Editing a minibinder against a Sel1 repeat-containing protein

The target, a Sel1 repeat-containing protein from Heliophilum fasciatum (possibly one domain of it), had this sequence: MRCRDEKHMILNYELEQLYRMYEHESNLAKIAEAYFLAANMGNATAQFHLALLYAYGIGVVQNNAKAEEWYRKAALQGHADAQHHLVILLTEKELQKSSEGLQRD

The starting design was a 77-residue minibinder: EIEESIAENLKRILLRIIKIGLKAVDEKKGEDDSIENKIKKIFEIILDVLESDDVDIDEIFLLAHLLEFAIDILLSQ

Structure prediction before any mutation:
Amino acid sequence: MRCRDEKHMILNYELEQLYRMYEHESNLAKIAEAYFLAANMGNATAQFHLALLYAYGIGVVQNNAKAEEWYRKAALQGHADAQHHLVILLTEKELQKSSEGLQRD
Amino acid sequence: EIEESIAENLKRILLRIIKIGLKAVDEKKGEDDSIENKIKKIFEIILDVLESDDVDIDEIFLLAHLLEFAIDILLSQ
């Protein structure tokens, strides 16, 4: 009886922690949906934030190609942070190409 | 402590603004794909997340930015 009751309490605590993690992940997914709506309406700051969400996998599956796409859209509207992040991302791609290709001298 | 006070105050302020915004957008009656309906969806998402038990300060700042955008569009109509 007590051993079974203790195992039920431990299991309930672990399930409660899982539900808290799931609710937090659900919040981020909902926030990403709202940013997607705002970004498609043309808001440059929302496009920049959506790009960040893709770059770090926050609320969406991480995806650098989608992050670059949204950075470009915001950067073309003059969004300074998006221009900066786009340069960083393109520089990282160039360095990866250099490490894969022959670097002499 | 100071971050908790800021988060609570921001949450309370955002909740008041979003409820006013939802009332205003409901009065305008729009088609499903209208700008007003898209703004309504953004307001509803913000409200849903703000009312969750585990919303954190970083999420509140993101929601504040979304709310600012939605209000700007609503006022530009």
């Amino acid at each position: 009886m007590r051993c079974r009751d203790e195992k039920h309490m431990i299991l309930n605590y672990e399930l409660e922690q899982l539900y808290r993690m799931y609710e937090h992940e659900s919040n981020l997914a909902k926030i990403a949906e709202a940013y997607f709506l705002a970004a498609n309406m043309g808001n440059a700051t929302a496009q920049f934030h959506l790009a960040l969400l893709y770059a770090y996998g926050i609320g969406v599956v991480q995806n650098n190609a989608k992050a670059e796409e949204w950075y470009r859209k915001a950067a073309l509207q003059g969004h300074a942070d998006a221009q900066h992040h786009l340069v960083i991302l393109l520089t990282e791609k160039e360095l990866q190409k250099s490490s894969e290709g022959l670097q002499r001298d | 402590e100071i971050e908790e006070s800021i988060a609570e105050n921001l949450k309370r302020i955002l909740l008041r603004i979003i409820k006013i915004g939802l009332k205003a957008v409901d009065e305008k009656k729009g088609e499903d794909d209208s700008i007003e309906n898209k703004i309504k969806k953004i307001f509803e998402i913000i409200l849903d997340v703000l009312e969750s038990d585990d919303v954190d300060i970083d999420e509140i700042f993101l929601l504040a930015h979304l709310l600012e955008f939605a209000i700007d569009i609503l006022l530009s109509q």

The site on the target was mostly helical. It ran from a polar end at E23, H24 and N27, past K30, to a largely hydrophobic stretch of I31, A34, Y35, L37, A38 and M41. The binder covered it with its second and third helices and the loop between them. All structures and effects on binding were computed by a model, and none was measured. Each candidate carried several edits to the binder and was compared with the parent sequence, the best design up to that point.

The first candidate combined I42->W, D56->Q, E59->V and H65->I, and was much less likely to bind, by the model. No reliable complex emerged, so only the old contacts offered clues. Binder I42 had rested against target L37 and A38, where tryptophan may have been too large. Valine and isoleucine also could not make the hydrogen bonds from binder E59 to target H24 and N27, or from binder H65 to target Y35.

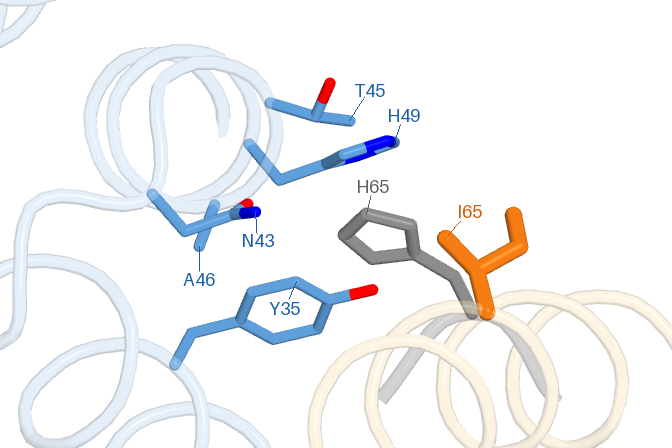
H65->I laid onto the parent's pose near target Y35, T45 and H49, with the old side chain gray, the new one orange and target residues blue. Dashes in these pictures mark polar contacts in a single prediction; the text counts only contacts that most of the models share.

With I39->L, D54->G, E59->H and H65->Y, predicted binding was far weaker. Binder L39 still touched target M41, but glycine in the loop gave up the packing on target E23 and H24. Binder H59 hydrogen-bonded to target H24 but not N27, and binder Y65 left target Y35 for H49. The loss could not be assigned to one edit.

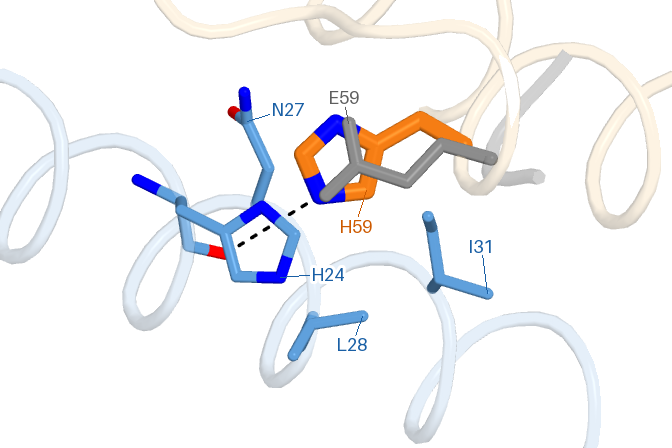
E59->H beside target H24, N27, L28 and I31.

The candidate with I45->H, V49->A, E59->K and F69->R scored far below the parent sequence, and the model could not place it with confidence. Binder I45, V49 and F69 had lain against target A34, I31 and M41, respectively, among other residues. Making them polar or smaller probably stripped away hydrophobic packing, while lysine reversed the charge facing target H24.

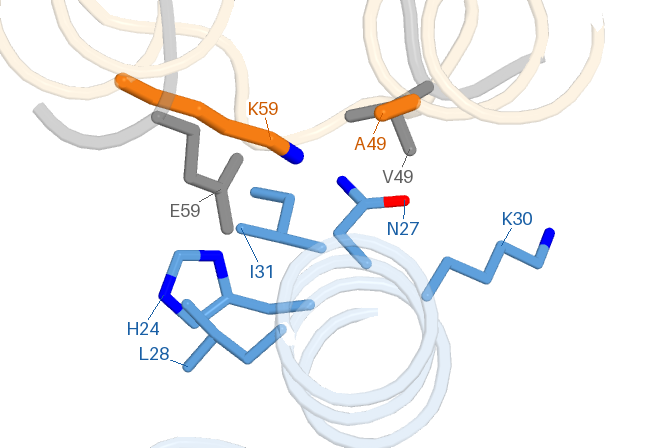
E59->K and V49->A laid onto the parent's pose, with target H24, N27, K30 and I31.

D48->E, D53->E, E59->M and L66->I made binding much less likely, by the model. Binder E48 kept the salt bridge to target K30, I66 still met target A34 and Y35, and position 53 stayed clear of the interface. Binder M59, however, made no lasting contact, and hydrogen bonds from binder D54 to target N27 and binder L62 to target Y35 vanished. Losing these polar links plausibly loosened the fit.

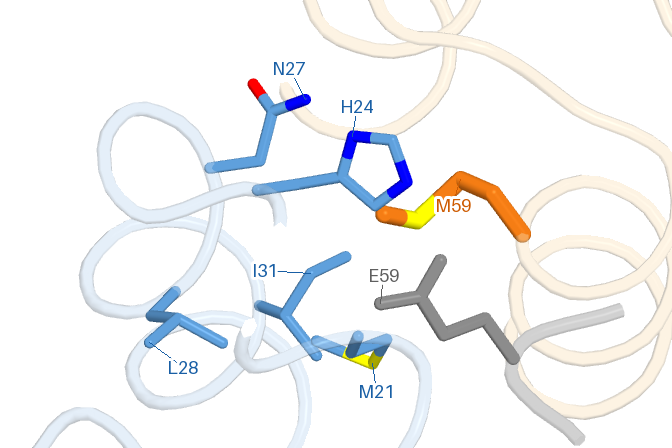
E59->M near target H24, N27, L28 and I31.

Predicted binding fell sharply with I39->V, D53->Q, D54->R and L66->M. No dependable pose was found. Arginine put a long, positive side chain where binder D54 had fitted against target E23 and H24, not far from target R20. Flexible methionine may also have filled the space over target A34 and Y35 less well than leucine.

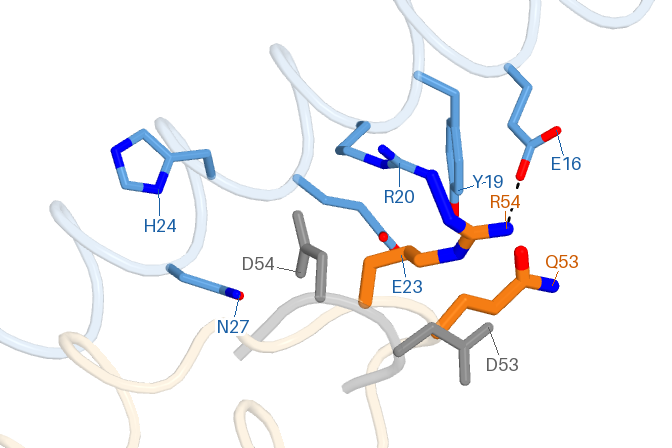
D54->R and D53->Q near target R20, E23, H24 and N27.

A candidate carrying D56->N, E59->S, H65->D and I71->E scored below the parent sequence. Binder S59 only grazed target M21 and I31, and D65 only grazed target T45, so these shorter side chains apparently could not replace the old hydrogen bonds. Binder L62 traded target I31 for M21, while N56 made only faint contacts and E71 none that held.

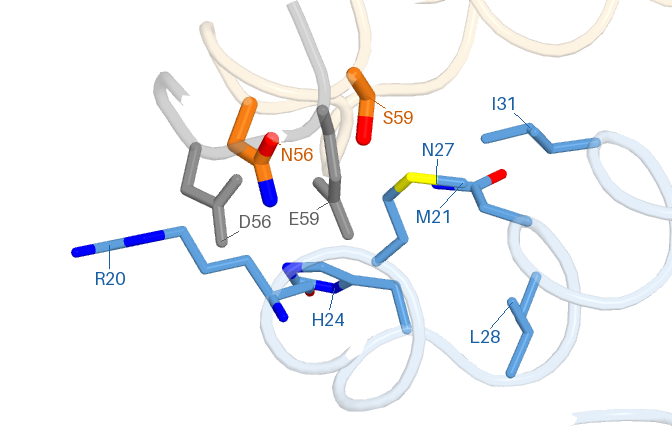
E59->S and D56->N near target R20, M21, H24 and N27.

The pair D48->I and F69->W was far less likely to bind, by the model, and gave no convincing complex. Isoleucine could not form a salt bridge with target K30. Tryptophan may have crowded the place where binder F69 had met target A38, M41 and N43. Either change could have been responsible.

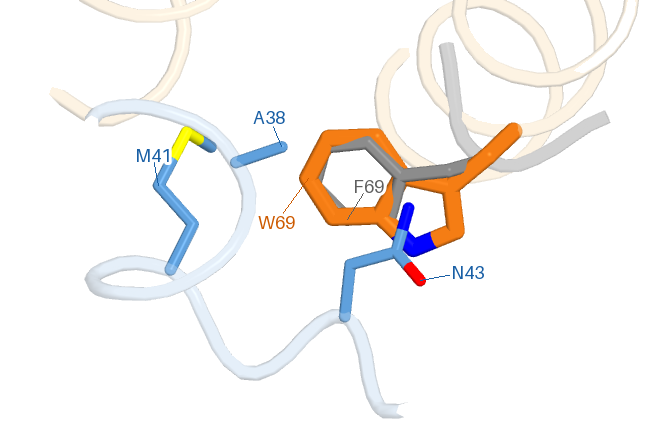
F69->W beside target A38, M41 and N43.

With D33->N and D54->V, predicted binding was stronger. Binder position 33 had no stable contact before or after, which pointed to position 54 as the likelier cause. Aspartate there had hydrogen-bonded to target N27 but sat close to the like charge of target E23. Valine removed that repulsion, packed against target R20, E23 and H24, and had a backbone hydrogen bond to H24, which binder D56 now also leaned on. A compact, uncharged side chain seemed to suit this spot. Both edits were carried forward in the new parent sequence.

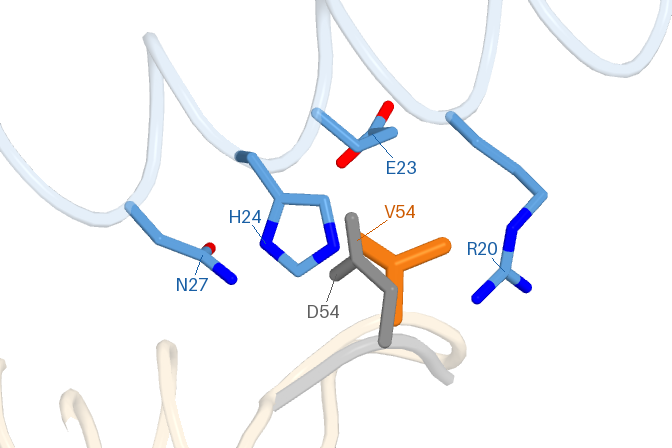
D54->V among target R20, E23, H24 and N27.

The combination of I35->M, I42->A, E59->M and L62->M scored far below this parent. The binder shifted on the target. Its three methionines all found packing, on target M41, I31 and their neighbors, but binder A42 lost target A38 and scarcely reached L37. Binder M59 made no hydrogen bonds, and V54 lost its backbone bond to target H24. The new greasy contacts apparently could not make up for these losses.

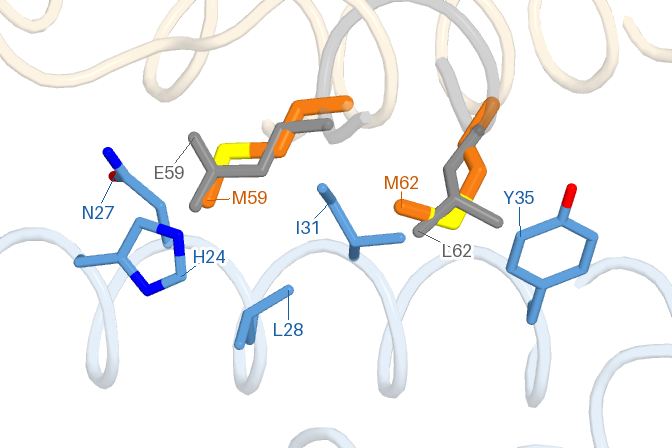
E59->M and L62->M with target H24, N27, I31 and Y35.

V49->T, L62->Q, L66->R and F69->Y left predicted binding much weaker, with no trustworthy pose. Every edit added polarity to the binder face that covered target I31, A34, Y35 and A38. Burying polar groups costs them their contact with water, and that was probably most costly for the charged arginine.

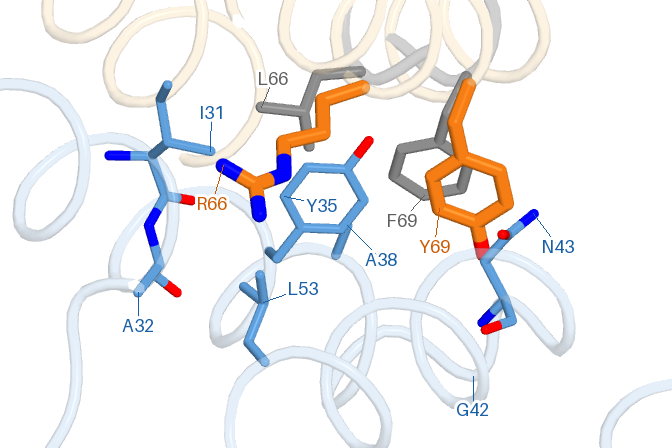
F69->Y and L66->R laid onto the parent's pose, near target I31, Y35, A38 and N43.

The candidate with K41->R and I73->Q scored about level with the parent sequence. Binder R41 stayed on target L37 and added a salt bridge to target E33, while Q73 settled against target M41. The extra contacts brought no clear gain, perhaps because an exposed salt bridge competes with water. The edits were not kept.

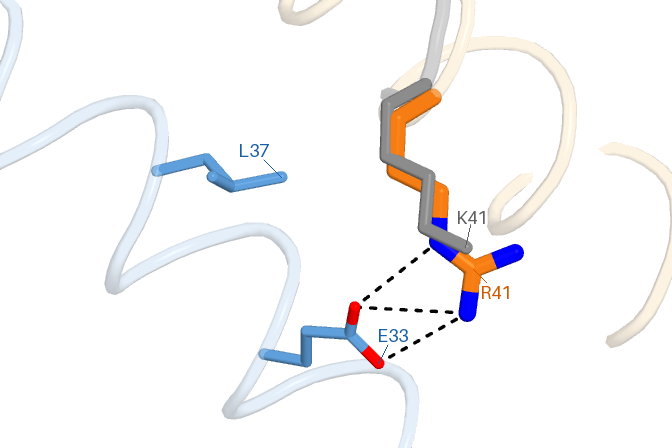
K41->R beside target E33 and L37.

Under K41->Y and E59->R, the binder was much less likely to bind, by the model. Binder Y41 hydrogen-bonded to target E33 and still covered L37, but binder I39, I42 and I45 lost their packing on target M41, A38 and E33, respectively. Binder R59 kept a hydrogen bond to target H24, and binder D53 came near the like charge of target E23. The two larger side chains may have unseated the second helix.

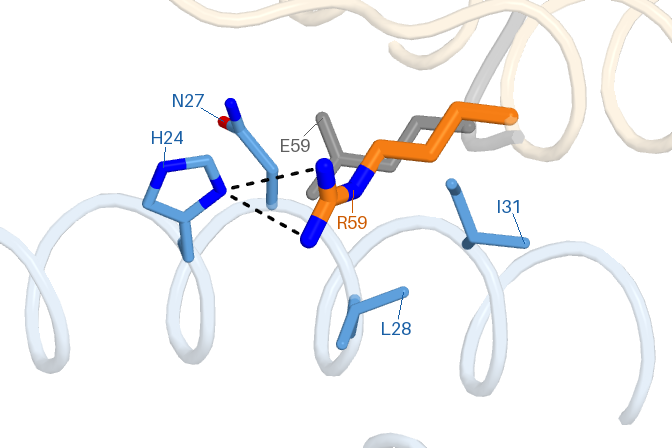
E59->R beside target H24, N27, L28 and I31.

Predicted binding was far weaker with D56->N and L63->Y, and the model settled on no clear pose. Binder D56 had packed on target H24, and L63 on target I31. Asparagine is about the size of aspartate, so the bulky tyrosine was the likelier problem, although the lost charge could have contributed.

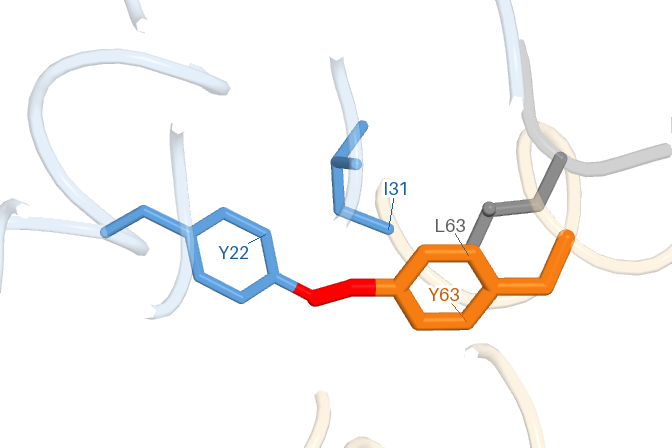
L63->Y near target Y22 and I31.

E1->S, I39->T, K40->R and E59->D together scored above the parent sequence. Binder positions 1 and 40 made no persistent target contact, and T39 only brushed target M41. Binder D59 kept the negative charge, the hydrogen bond to target H24 and the packing on target I31, but released N27. Elsewhere, binder S52 gained a hydrogen bond to target E23, H65 packed on target H49, and I73 on target M41, while V54 lost its backbone bond and D56 its packing at target H24. The shorter acid may have let the binder seat better, though no edit was tested alone. All four passed into the new parent sequence.

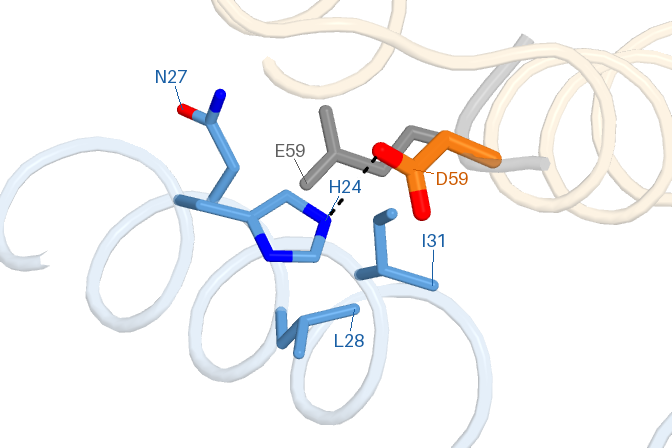
E59->D beside target H24, N27, L28 and I31.

A candidate with K38->H, V49->L, D59->S and F69->Y was far less likely to bind, by the model. Its placement was uncertain. Leucine may have overfilled the space among target N27, K30 and I31, and serine removed the acid facing target H24. The other two edits altered binder side chains that had packed on target M41.

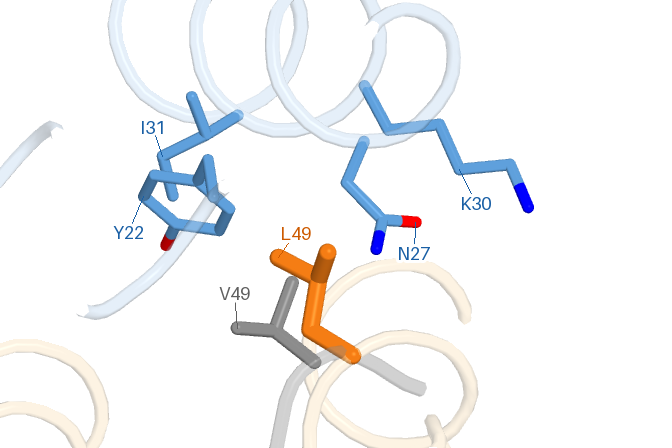
V49->L near target N27, K30 and I31.

V49->Y, S52->Y, D56->N and L66->W greatly weakened predicted binding and produced no credible pose. Three large rings replaced smaller side chains in close contact with the target, probably causing clashes. Binder S52 had also supplied hydrogen bonds to target E23 and N27 that tyrosine was unlikely to reproduce.

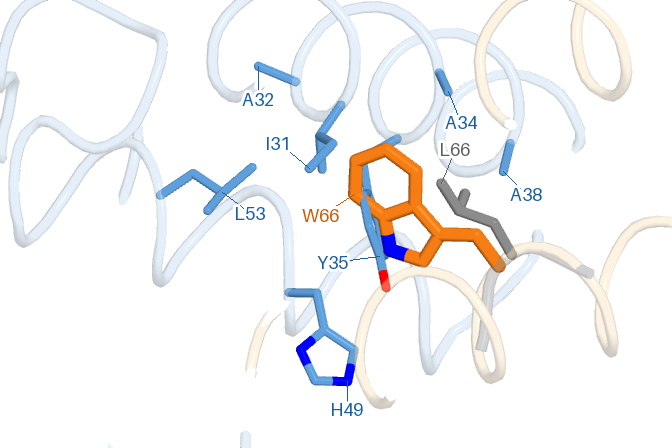
L66->W laid onto the parent's pose, near target I31, A34, Y35 and A38.

With D56->T and L62->A, predicted binding was essentially unchanged. Binder T56 packed on target H24. Binder A62 still touched target Y35 but lost I31 and the backbone hydrogen bond, and binder H65 left target H49. Either these contacts mattered little or the threonine offset their loss. The parent sequence was retained.

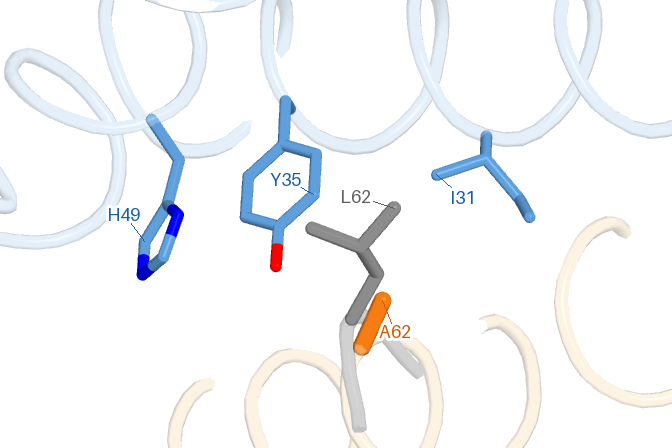
L62->A near target I31, Y35 and H49.

The pair D48->E and I73->Q scored about the same as the parent sequence and was not adopted. Binder E48 preserved the salt bridge to target K30, and Q73 packed on target M41 as isoleucine had. This suggested that D48->E had not caused the earlier loss in which it took part.

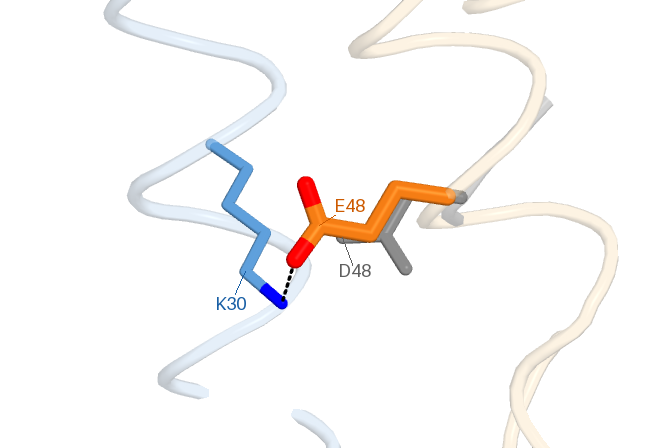
D48->E beside target K30.

The best design therefore carried E1->S, D33->N, I39->T, K40->R, D54->V and E59->D. It had a confidently modelled interface and was far more likely to bind than the starting design, by the model. Its sequence was: SIEESIAENLKRILLRIIKIGLKAVDEKKGEDNSIENKTRKIFEIILDVLESDVVDIDDIFLLAHLLEFAIDILLSQ

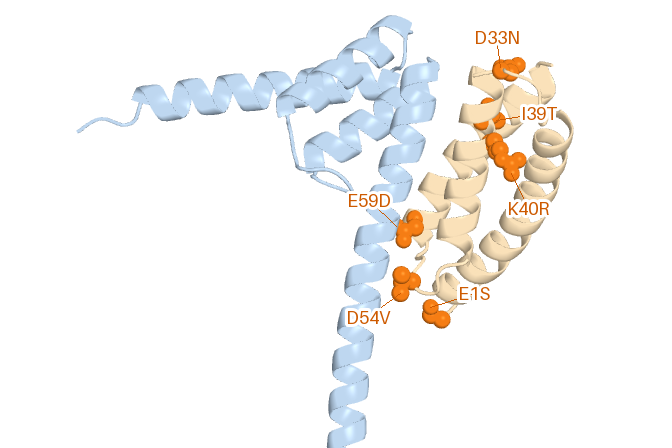
The final complex, with the target pale blue, the binder pale orange and the side chains that differ from the start as orange spheres.

The predictions favored a closely fitted hydrophobic face, formed by binder I42, I45, V49, L63, L66 and F69, over the target stretch from I31 to M41. Every candidate that made these larger, smaller or more polar scored far lower, though always with other edits present. Binder positions 41, 56, 62 and 73 each tolerated a replacement, and added contacts alone did not assure a gain.

At the polar end, the predictions favored an acid of either length at binder position 48 for target K30, serine at 52 for target E23 and N27, and valine at 54 against target R20, E23 and H24. At binder position 59, facing target H24, they favored an acid, with aspartate in the best design, and every candidate with a non-acidic replacement there scored lower. They argued against a charge or glycine at binder position 54, and against bulky rings or buried charges in the hydrophobic face.